The target was a metal-binding protein from Cyanophyceae.

Target sequence: MSKHILFVCKSCNSVHSDGIDYEKAEGTVLLNQLLNLYQNWSHQDELDIHPIGCLWTCSRPCSVAFSGTNKATYLFTKVPAAAAAALLQFSQLYLASKDGNIPWKQFPEVLQSAEVAKIPSV

Starting nanobody, numbered sequentially along its chain: EVQLVESGGGLVQPGGSLTLSCAASGSTSGISRMAWYRQAPGKKRELVAGIYDDGYAYYADSVKGRFTISRDNAKNSVYLQMNSLRAEDTAVYYCAVRKLYGFPADHWGQGTLVTVSS

The two are predicted to dock like this:
């Protein structure tokens, strides 16, 4: 079975006045919301959600990456912490795609406003 | 080729506590997530708690504040401390592991019965 992973940077923050608290980090907020929706998601056996400490894009929170066997990789930055449902919508498109090619017009609206890099499959 | 051995189930009174343990053996490289699920009679299997290899833990709303998941990466073991048990916690509890890379990704234990009854 093809392997699909959504990596979520849990430590990314836009601004802190009090130092870093993982419970308040925008990436951790996004991850918590995503995992809550994921528990009832019909495709949870087809795609894994995995936290990661850093995607080297911490100046552009929140950051997530979609990776799949023989599929293009998508790195999204500036993803709102409230975008968990949109990320699962994109996950369904990604799972259904043959090679990870998803027309930009099919992206959930909030991800059309995010920044994206598409890395072709090798 | 991953083997999971659960232990710690049993009969307990409401308000009581139990600790469940699960040890993974065999082809354990690449285990990223360890989790406990439960299945009550007539219900679908549901997540109870999960924990990633970096220690990030998450819980079903129904058990937050009462249950604590932990893991020992050196022993490939996961634990579930269950406090303030209620009758609705009665179920077969399953240990599950997920590998980040490799196939099959998910591996399941045989289950251990927890009964909460007066």
């Amino acid at each position: 079975m093809s392997k699909h992973i959504l990596f979520v940077c849990k430590s990314c923050n836009s601004v802190h006045s009090d130092g870093i608290d993982y419970e308040k980090a925008e990436g951790t907020v996004l991850l918590n919301q995503l995992l809550n929706l994921y528990q009832n998601w019909s495709h949870q056996d087809e795609l894994d959600i995995h936290p990661i400490g850093c995607l080297w894009t911490c100046s552009r929170p929140c950051s997530v990456a979609f990776s799949g066997t023989n599929k293009a990789t998508y790195l999204f930055t500036k993803v709102p912490a409230a975008a968990a449902a949109a990320l699962l919508q994109f996950s369904q498109l990604y799972l259904a795609s043959k090679d990870g090619n998803i027309p930009w017009k099919q992206f959930p609206e909030v991800l059309q406003s995010a920044e994206v890099a598409k890395i072709p499959s090798v | 080729e991953v083997q999971l051995v659960e232990s710690g189930g049993g009969l307990v009174q409401p308000g009581g506590s139990l600790t469940l343990s699960c040890a993974a053996s065999g082809s354990t490289s690449g285990i990223s997530r360890m989790a406990w699920y439960r299945q009550a009679p007539g219900k679908k299997r549901e997540l109870v708690a999960g924990i990633y290899d970096d220690g990030y833990a998450y819980y079903a709303d129904s058990v937050k504040g009462r249950f604590t998941i932990s893991r020992d990466n050196a022993k490939n073991s996961v634990y579930l401390q269950m406090n303030s048990l209620r009758a609705e916690d009665t179920a077969v509890y399953y240990c599950a592991v997920r590998k980040l890379y490799g196939f099959p990704a998910d591996h399941w234990g045989q289950g251990t019965l927890v009964t909460v009854s007066s």

All structures and outcomes were computed rather than measured, each effect coming from a comparison of predicted interfaces.

In the first trial, L100Q in the binder's CDR3 was expected to leave affinity about intact. Leucine had rested against target I5 and H50, its backbone hydrogen-bonded to target K3, whereas glutamine only grazed H50. New contacts from binder Y101 and P104 may have offset the losses. The starting design remained the incumbent.

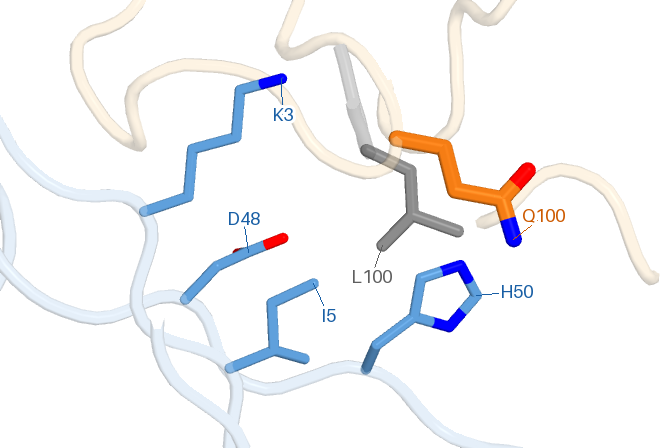
L100Q, with the old side chain in gray, the new one in orange, and target K3, I5, D48 and H50 in blue. Dashes in these pictures mark polar contacts in a single prediction; only those that persist from model to model count as bonds in the text.

After F103E in CDR3, the binder showed a predicted gain in affinity and became the incumbent. Phenylalanine had lain against target M1 and K3, and glutamate kept only the M1 contact, so the contacts did not explain the gain.

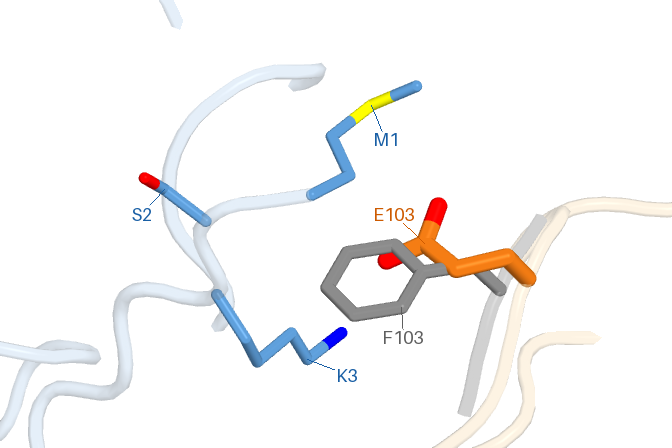
F103E beside target M1, S2 and K3.

Modelled binding with R98N in CDR3 worsened sharply. Arginine had formed salt bridges with target D45 and D48 and a hydrogen bond with target Y38. The variant could not be placed reliably, plausibly because a short, neutral amide could neither span nor complement this acidic patch.

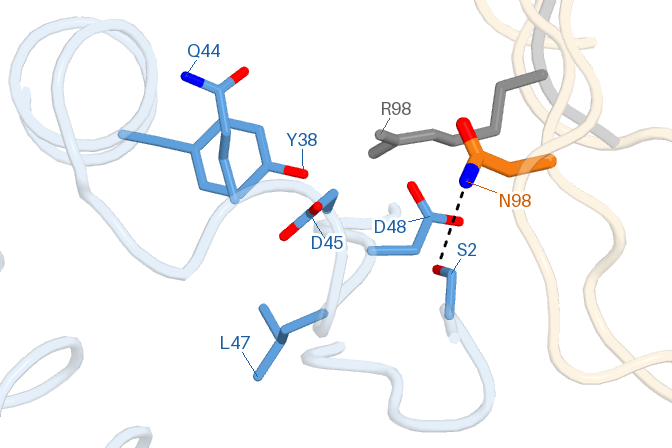
R98N near target Y38, Q44, D45 and D48.

Y52A in CDR2 was expected to lower affinity greatly. Tyrosine had packed against target H50 and P51 and hydrogen-bonded to the backbone of target I49. Alanine removed both ring and hydroxyl, and no dependable binding geometry emerged.

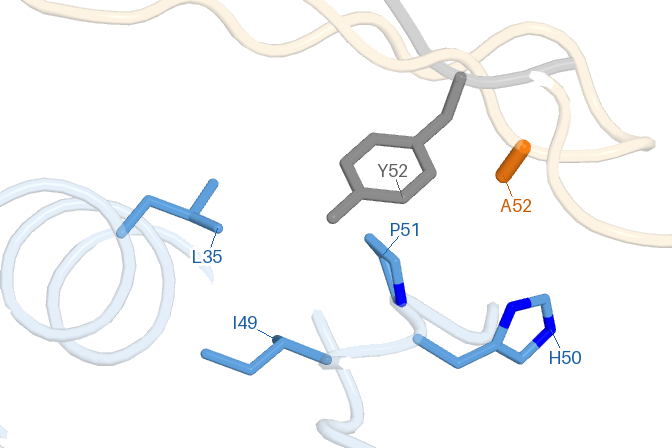
Y52A with target L35, I49, H50 and P51.

After Y52F and E103Y together, predicted affinity was roughly level with the incumbent, which was retained. F52 gave up the bond to target I49 but kept target H50 and P51 and added L35. Binder Y103 leaned on target M1, as glutamate had. This suggested that the ring at position 52 mattered more than its hydroxyl.

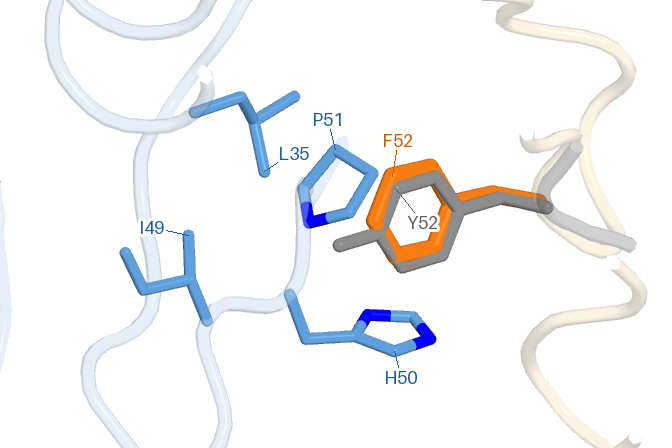
Y52F with target L35, I49, H50 and P51.

Computed binding with Y56E in CDR2 and Y101M in CDR3 deteriorated severely, leaving the binder's placement uncertain. The tyrosines had covered target L31 and I5, respectively. Losing aromatic packing on these nonpolar residues was a likely cause, though neither change was tested alone.

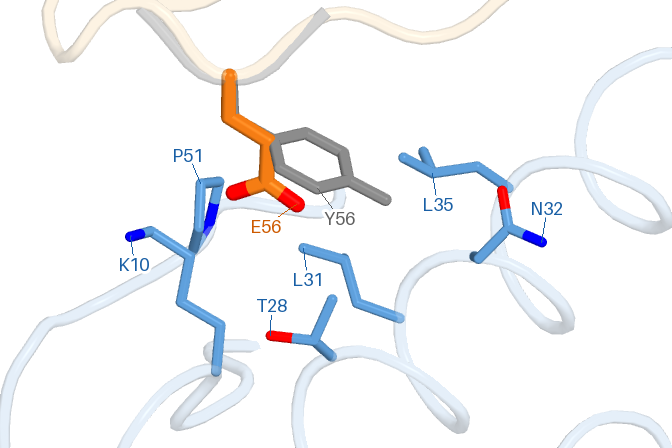
Y56E, with the variant laid onto the earlier design's pose, near target K10, T28, L31 and N32.

The pairing of Y52F with K99I in CDR3 was expected to raise affinity, and both changes were carried forward. F52 again traded its bond to target I49 for packing on target L35. Where binder K99 had only brushed target K3, I99 made a backbone hydrogen bond to it, perhaps because a β-branched residue favors an extended chain. Binder D53 also gained a hydrogen bond to target H50, and binder Y56 reached target K10. Neither change could be credited separately.

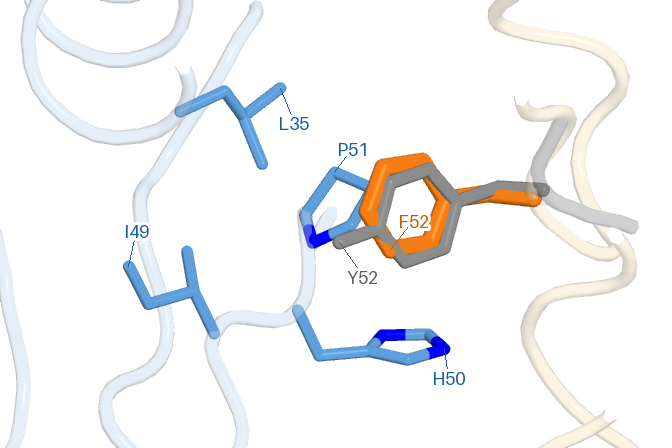
Y52F among target L35, I49, H50 and P51.

After Y101W, the binder showed a large predicted loss in affinity. Tyrosine had contacted target I5, and the bigger indole also reached target K3, S67 and G68. However, the backbone bonds from binder I99 and L100 to K3 disappeared, as did the bond from binder D53 to target H50. The added bulk apparently gained surface contact at the cost of the loop's alignment.

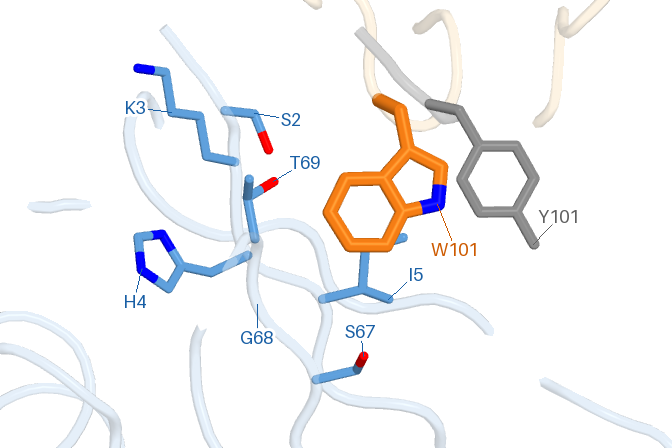
Y101W beside target K3, I5, S67 and G68.

Modelled binding with R98V and A105K, both in CDR3, fell steeply, and no reliable complex emerged. Valine could replace neither arginine's salt bridges nor its hydrogen bonds to target Y38 and the Q44 backbone. Binder A105 had only skimmed target D45. The loss of arginine may have been enough, but the lysine's share was unknown.

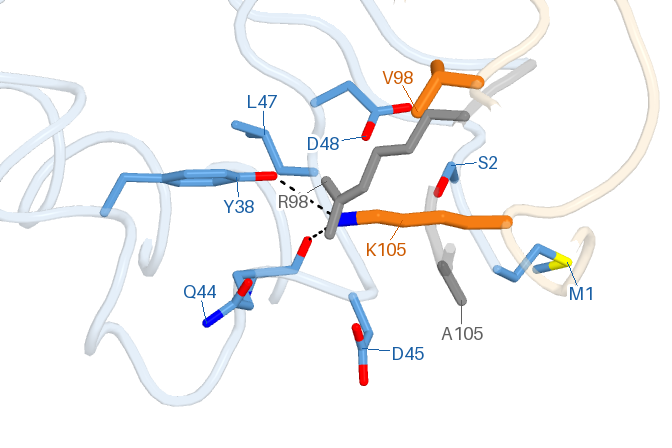
R98V and A105K near target Y38, Q44, D45 and D48.

D106F in CDR3 was expected to lower affinity. Aspartate had sat near the like charge of target D45, and phenylalanine made only glancing contact there and with target Q44. Although binder R33 gained a salt bridge to target D48, binder R98 lost its bridge to D45 and approached the positive target K3. That disturbance may have outweighed any relief of repulsion.

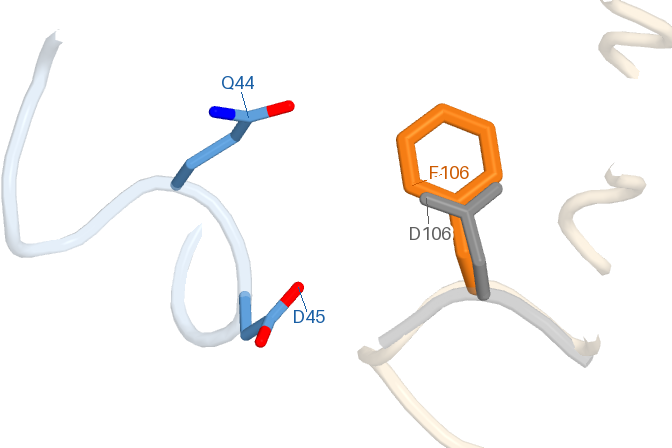
D106F beside target Q44 and D45.

After D53Y in CDR2, predicted affinity dropped far below that of the incumbent. Aspartate had hydrogen-bonded to target H50, while the variant had no well-defined position on the target. A bulky ring probably fitted poorly where a compact polar group had been.

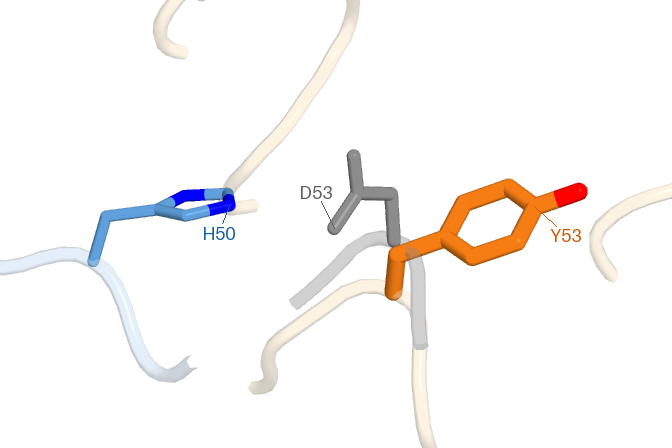
D53Y with target H50.

Computed binding with R98K worsened greatly. Lysine kept the positive charge but merely lay against target D48, without arginine's salt bridges or hydrogen bonds. The bonds from binder I99 and L100 to target K3 were lost too. Charge alone thus seemed insufficient: arginine's flat guanidinium group can engage several acceptors across a wider span than lysine's amine.

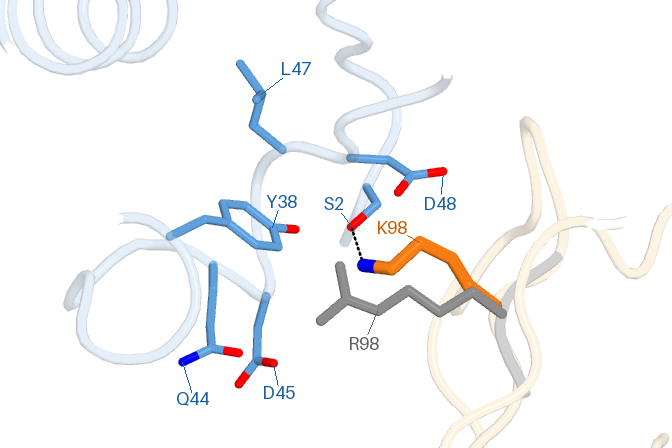
R98K near target Y38, Q44, D45 and D48.

G102S in CDR3 was expected to weaken affinity severely. Glycine's backbone had hydrogen-bonded to target K3, which serine scarcely touched, and binder L100 lost its own bond to K3. Binder D53 and Y56 also lost contacts. Glycine permits backbone angles that other residues resist, and the loop may have needed that freedom.

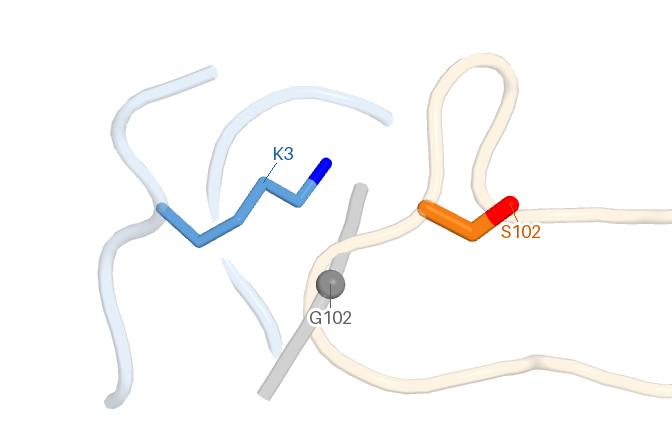
G102S beside target K3.

After D54G in CDR2 and L100I in CDR3, the binder showed a predicted loss in affinity. Glycine abolished a salt bridge to target K10. Isoleucine still met target H50 but lost the packing on target I5 and the backbone bond to target K3. The earlier tolerance of L100Q cast suspicion on the missing bridge, without isolating it.

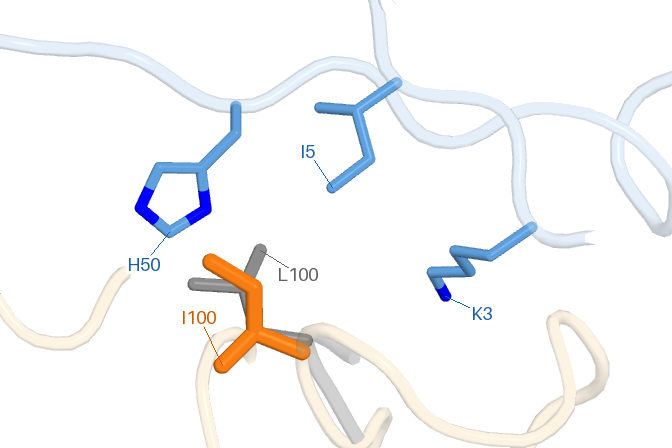
L100I with target K3, I5 and H50.

Modelled binding with Y56I and R98G declined sharply, and the variant could not be positioned with confidence. Tyrosine had spread across target K10, T28 and L31 and hydrogen-bonded to target N32. Glycine removed arginine's whole polar network, so the cost of isoleucine itself could not be judged.

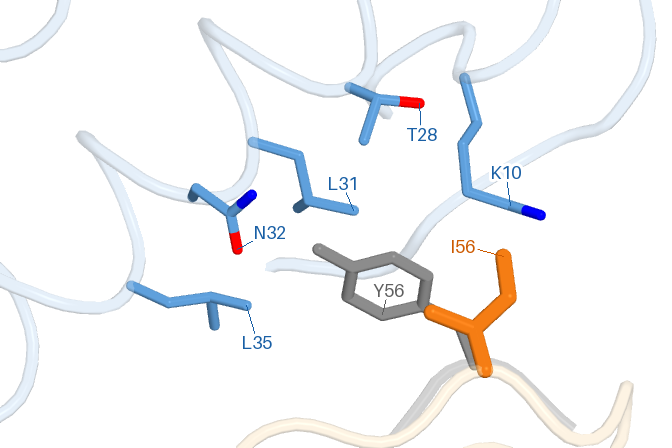
Y56I, with the variant laid onto the earlier design's pose, near target K10, T28, L31 and N32.

Together, F52I and Y101L were expected to lower affinity greatly. The rings had rested on target L35, H50 and P51 and on target I5, respectively, and their aliphatic replacements gave no trustworthy arrangement. Hydrophobicity without the flat aromatic shape seemed inadequate at one or both positions.

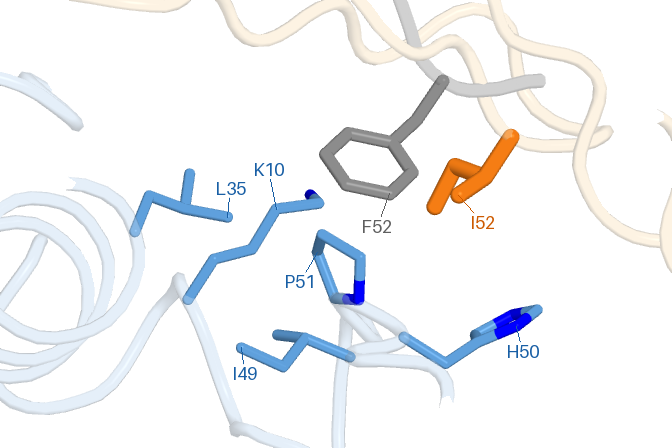
F52I near target L35, I49, H50 and P51.

After P104D in CDR3, the binder showed approximate parity in predicted affinity, and the incumbent stayed. Proline had packed against target D45 and E46. Aspartate kept E46, formed a salt bridge with target K3 and hydrogen-bonded to the backbone of target H4. The cost of stripping water from a carboxylate, or of losing proline's rigidity, may have cancelled these gains.

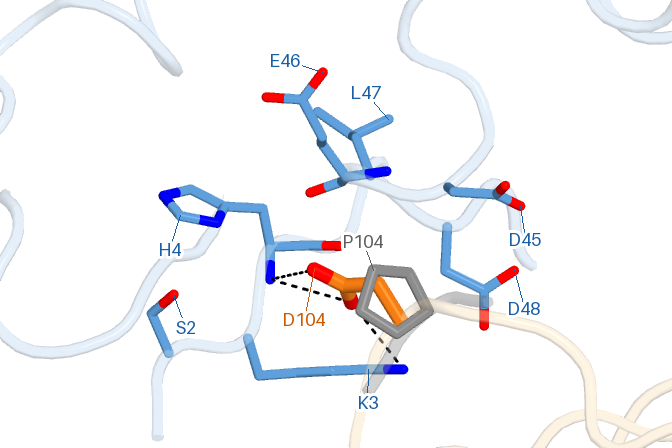
P104D with target K3, H4, D45 and E46.

Computed binding with P104Y became far weaker. Tyrosine gave up proline's packing on target D45 and E46 and made only marginal contact with target K3. Since aspartate had been tolerated, the ring's size was a likelier problem than the absence of proline.

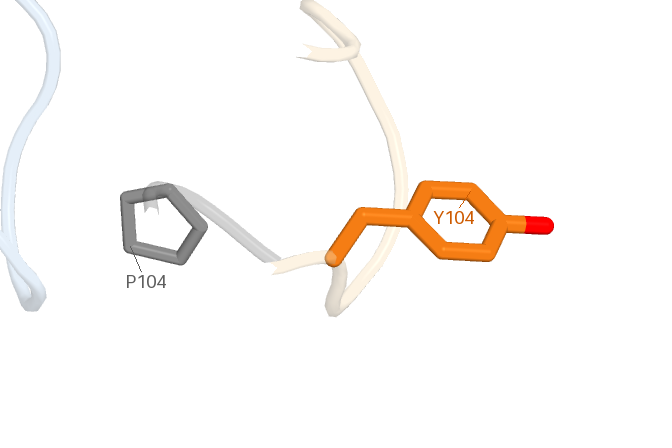
P104Y, with the old binder laid onto the new pose and no target residue close enough to be drawn.

A105G was expected to raise affinity, and the change was kept. Alanine had hardly touched target D45, whereas glycine formed a backbone-to-backbone hydrogen bond with it. Removing the methyl group presumably let the main chain approach or turn toward its partner.

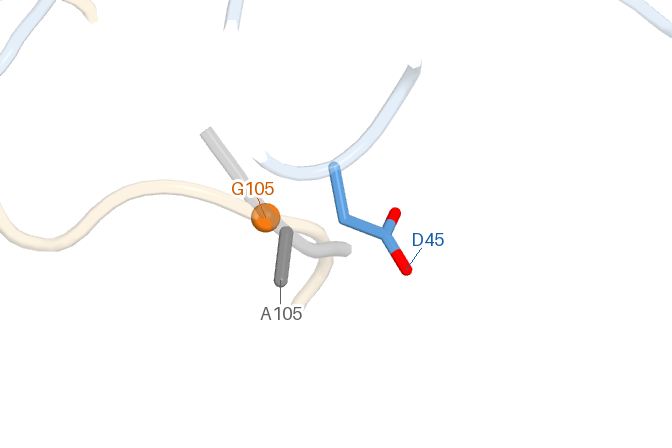
A105G beside target D45.

The best design overall carried Y52F, K99I, F103E and A105G. It had a confidently modelled interface and was predicted to bind far better than the starting nanobody.

Final sequence: EVQLVESGGGLVQPGGSLTLSCAASGSTSGISRMAWYRQAPGKKRELVAGIFDDGYAYYADSVKGRFTISRDNAKNSVYLQMNSLRAEDTAVYYCAVRILYGEPGDHWGQGTLVTVSS

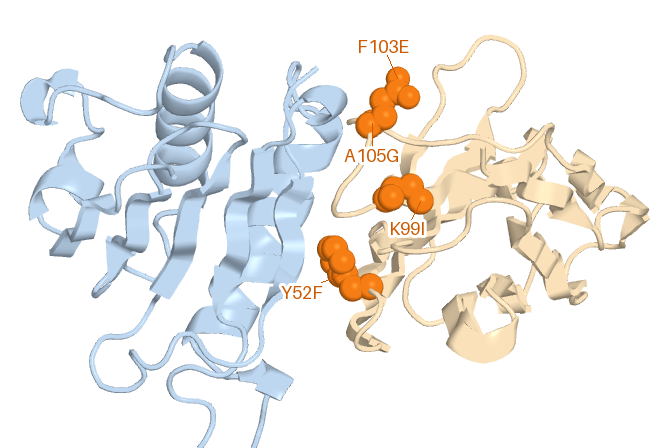
The whole final complex, with the target in pale blue, the binder in pale orange and the side chains that differ from the start as orange spheres.

The predictions favored a binder anchored by arginine at position 98, facing target Y38, Q44, D45 and D48. In CDR2 they favored an aromatic ring at 52 against target L35, H50 and P51, and a small hydrogen-bonding side chain, aspartate, at 53. The best design also kept D54 opposite target K10, Y56 and Y58 on the target helix bearing L31 and L35, and framework L47 against target Q39, though none of these was varied alone.

In CDR3, the predictions favored a loop able to make backbone hydrogen bonds, from I99 and L100 to target K3 and from G105 to target D45, with glycine at 102 and tyrosine at 101 over target I5. Glutamate was preferred to phenylalanine at 103, while glutamine at 100 and aspartate at 104 were tolerated. The changes to avoid were replacing R98, even with lysine, removing the ring at 52, adding a side chain at 102, and placing larger, aromatic residues at 53, 101, 104 or 106.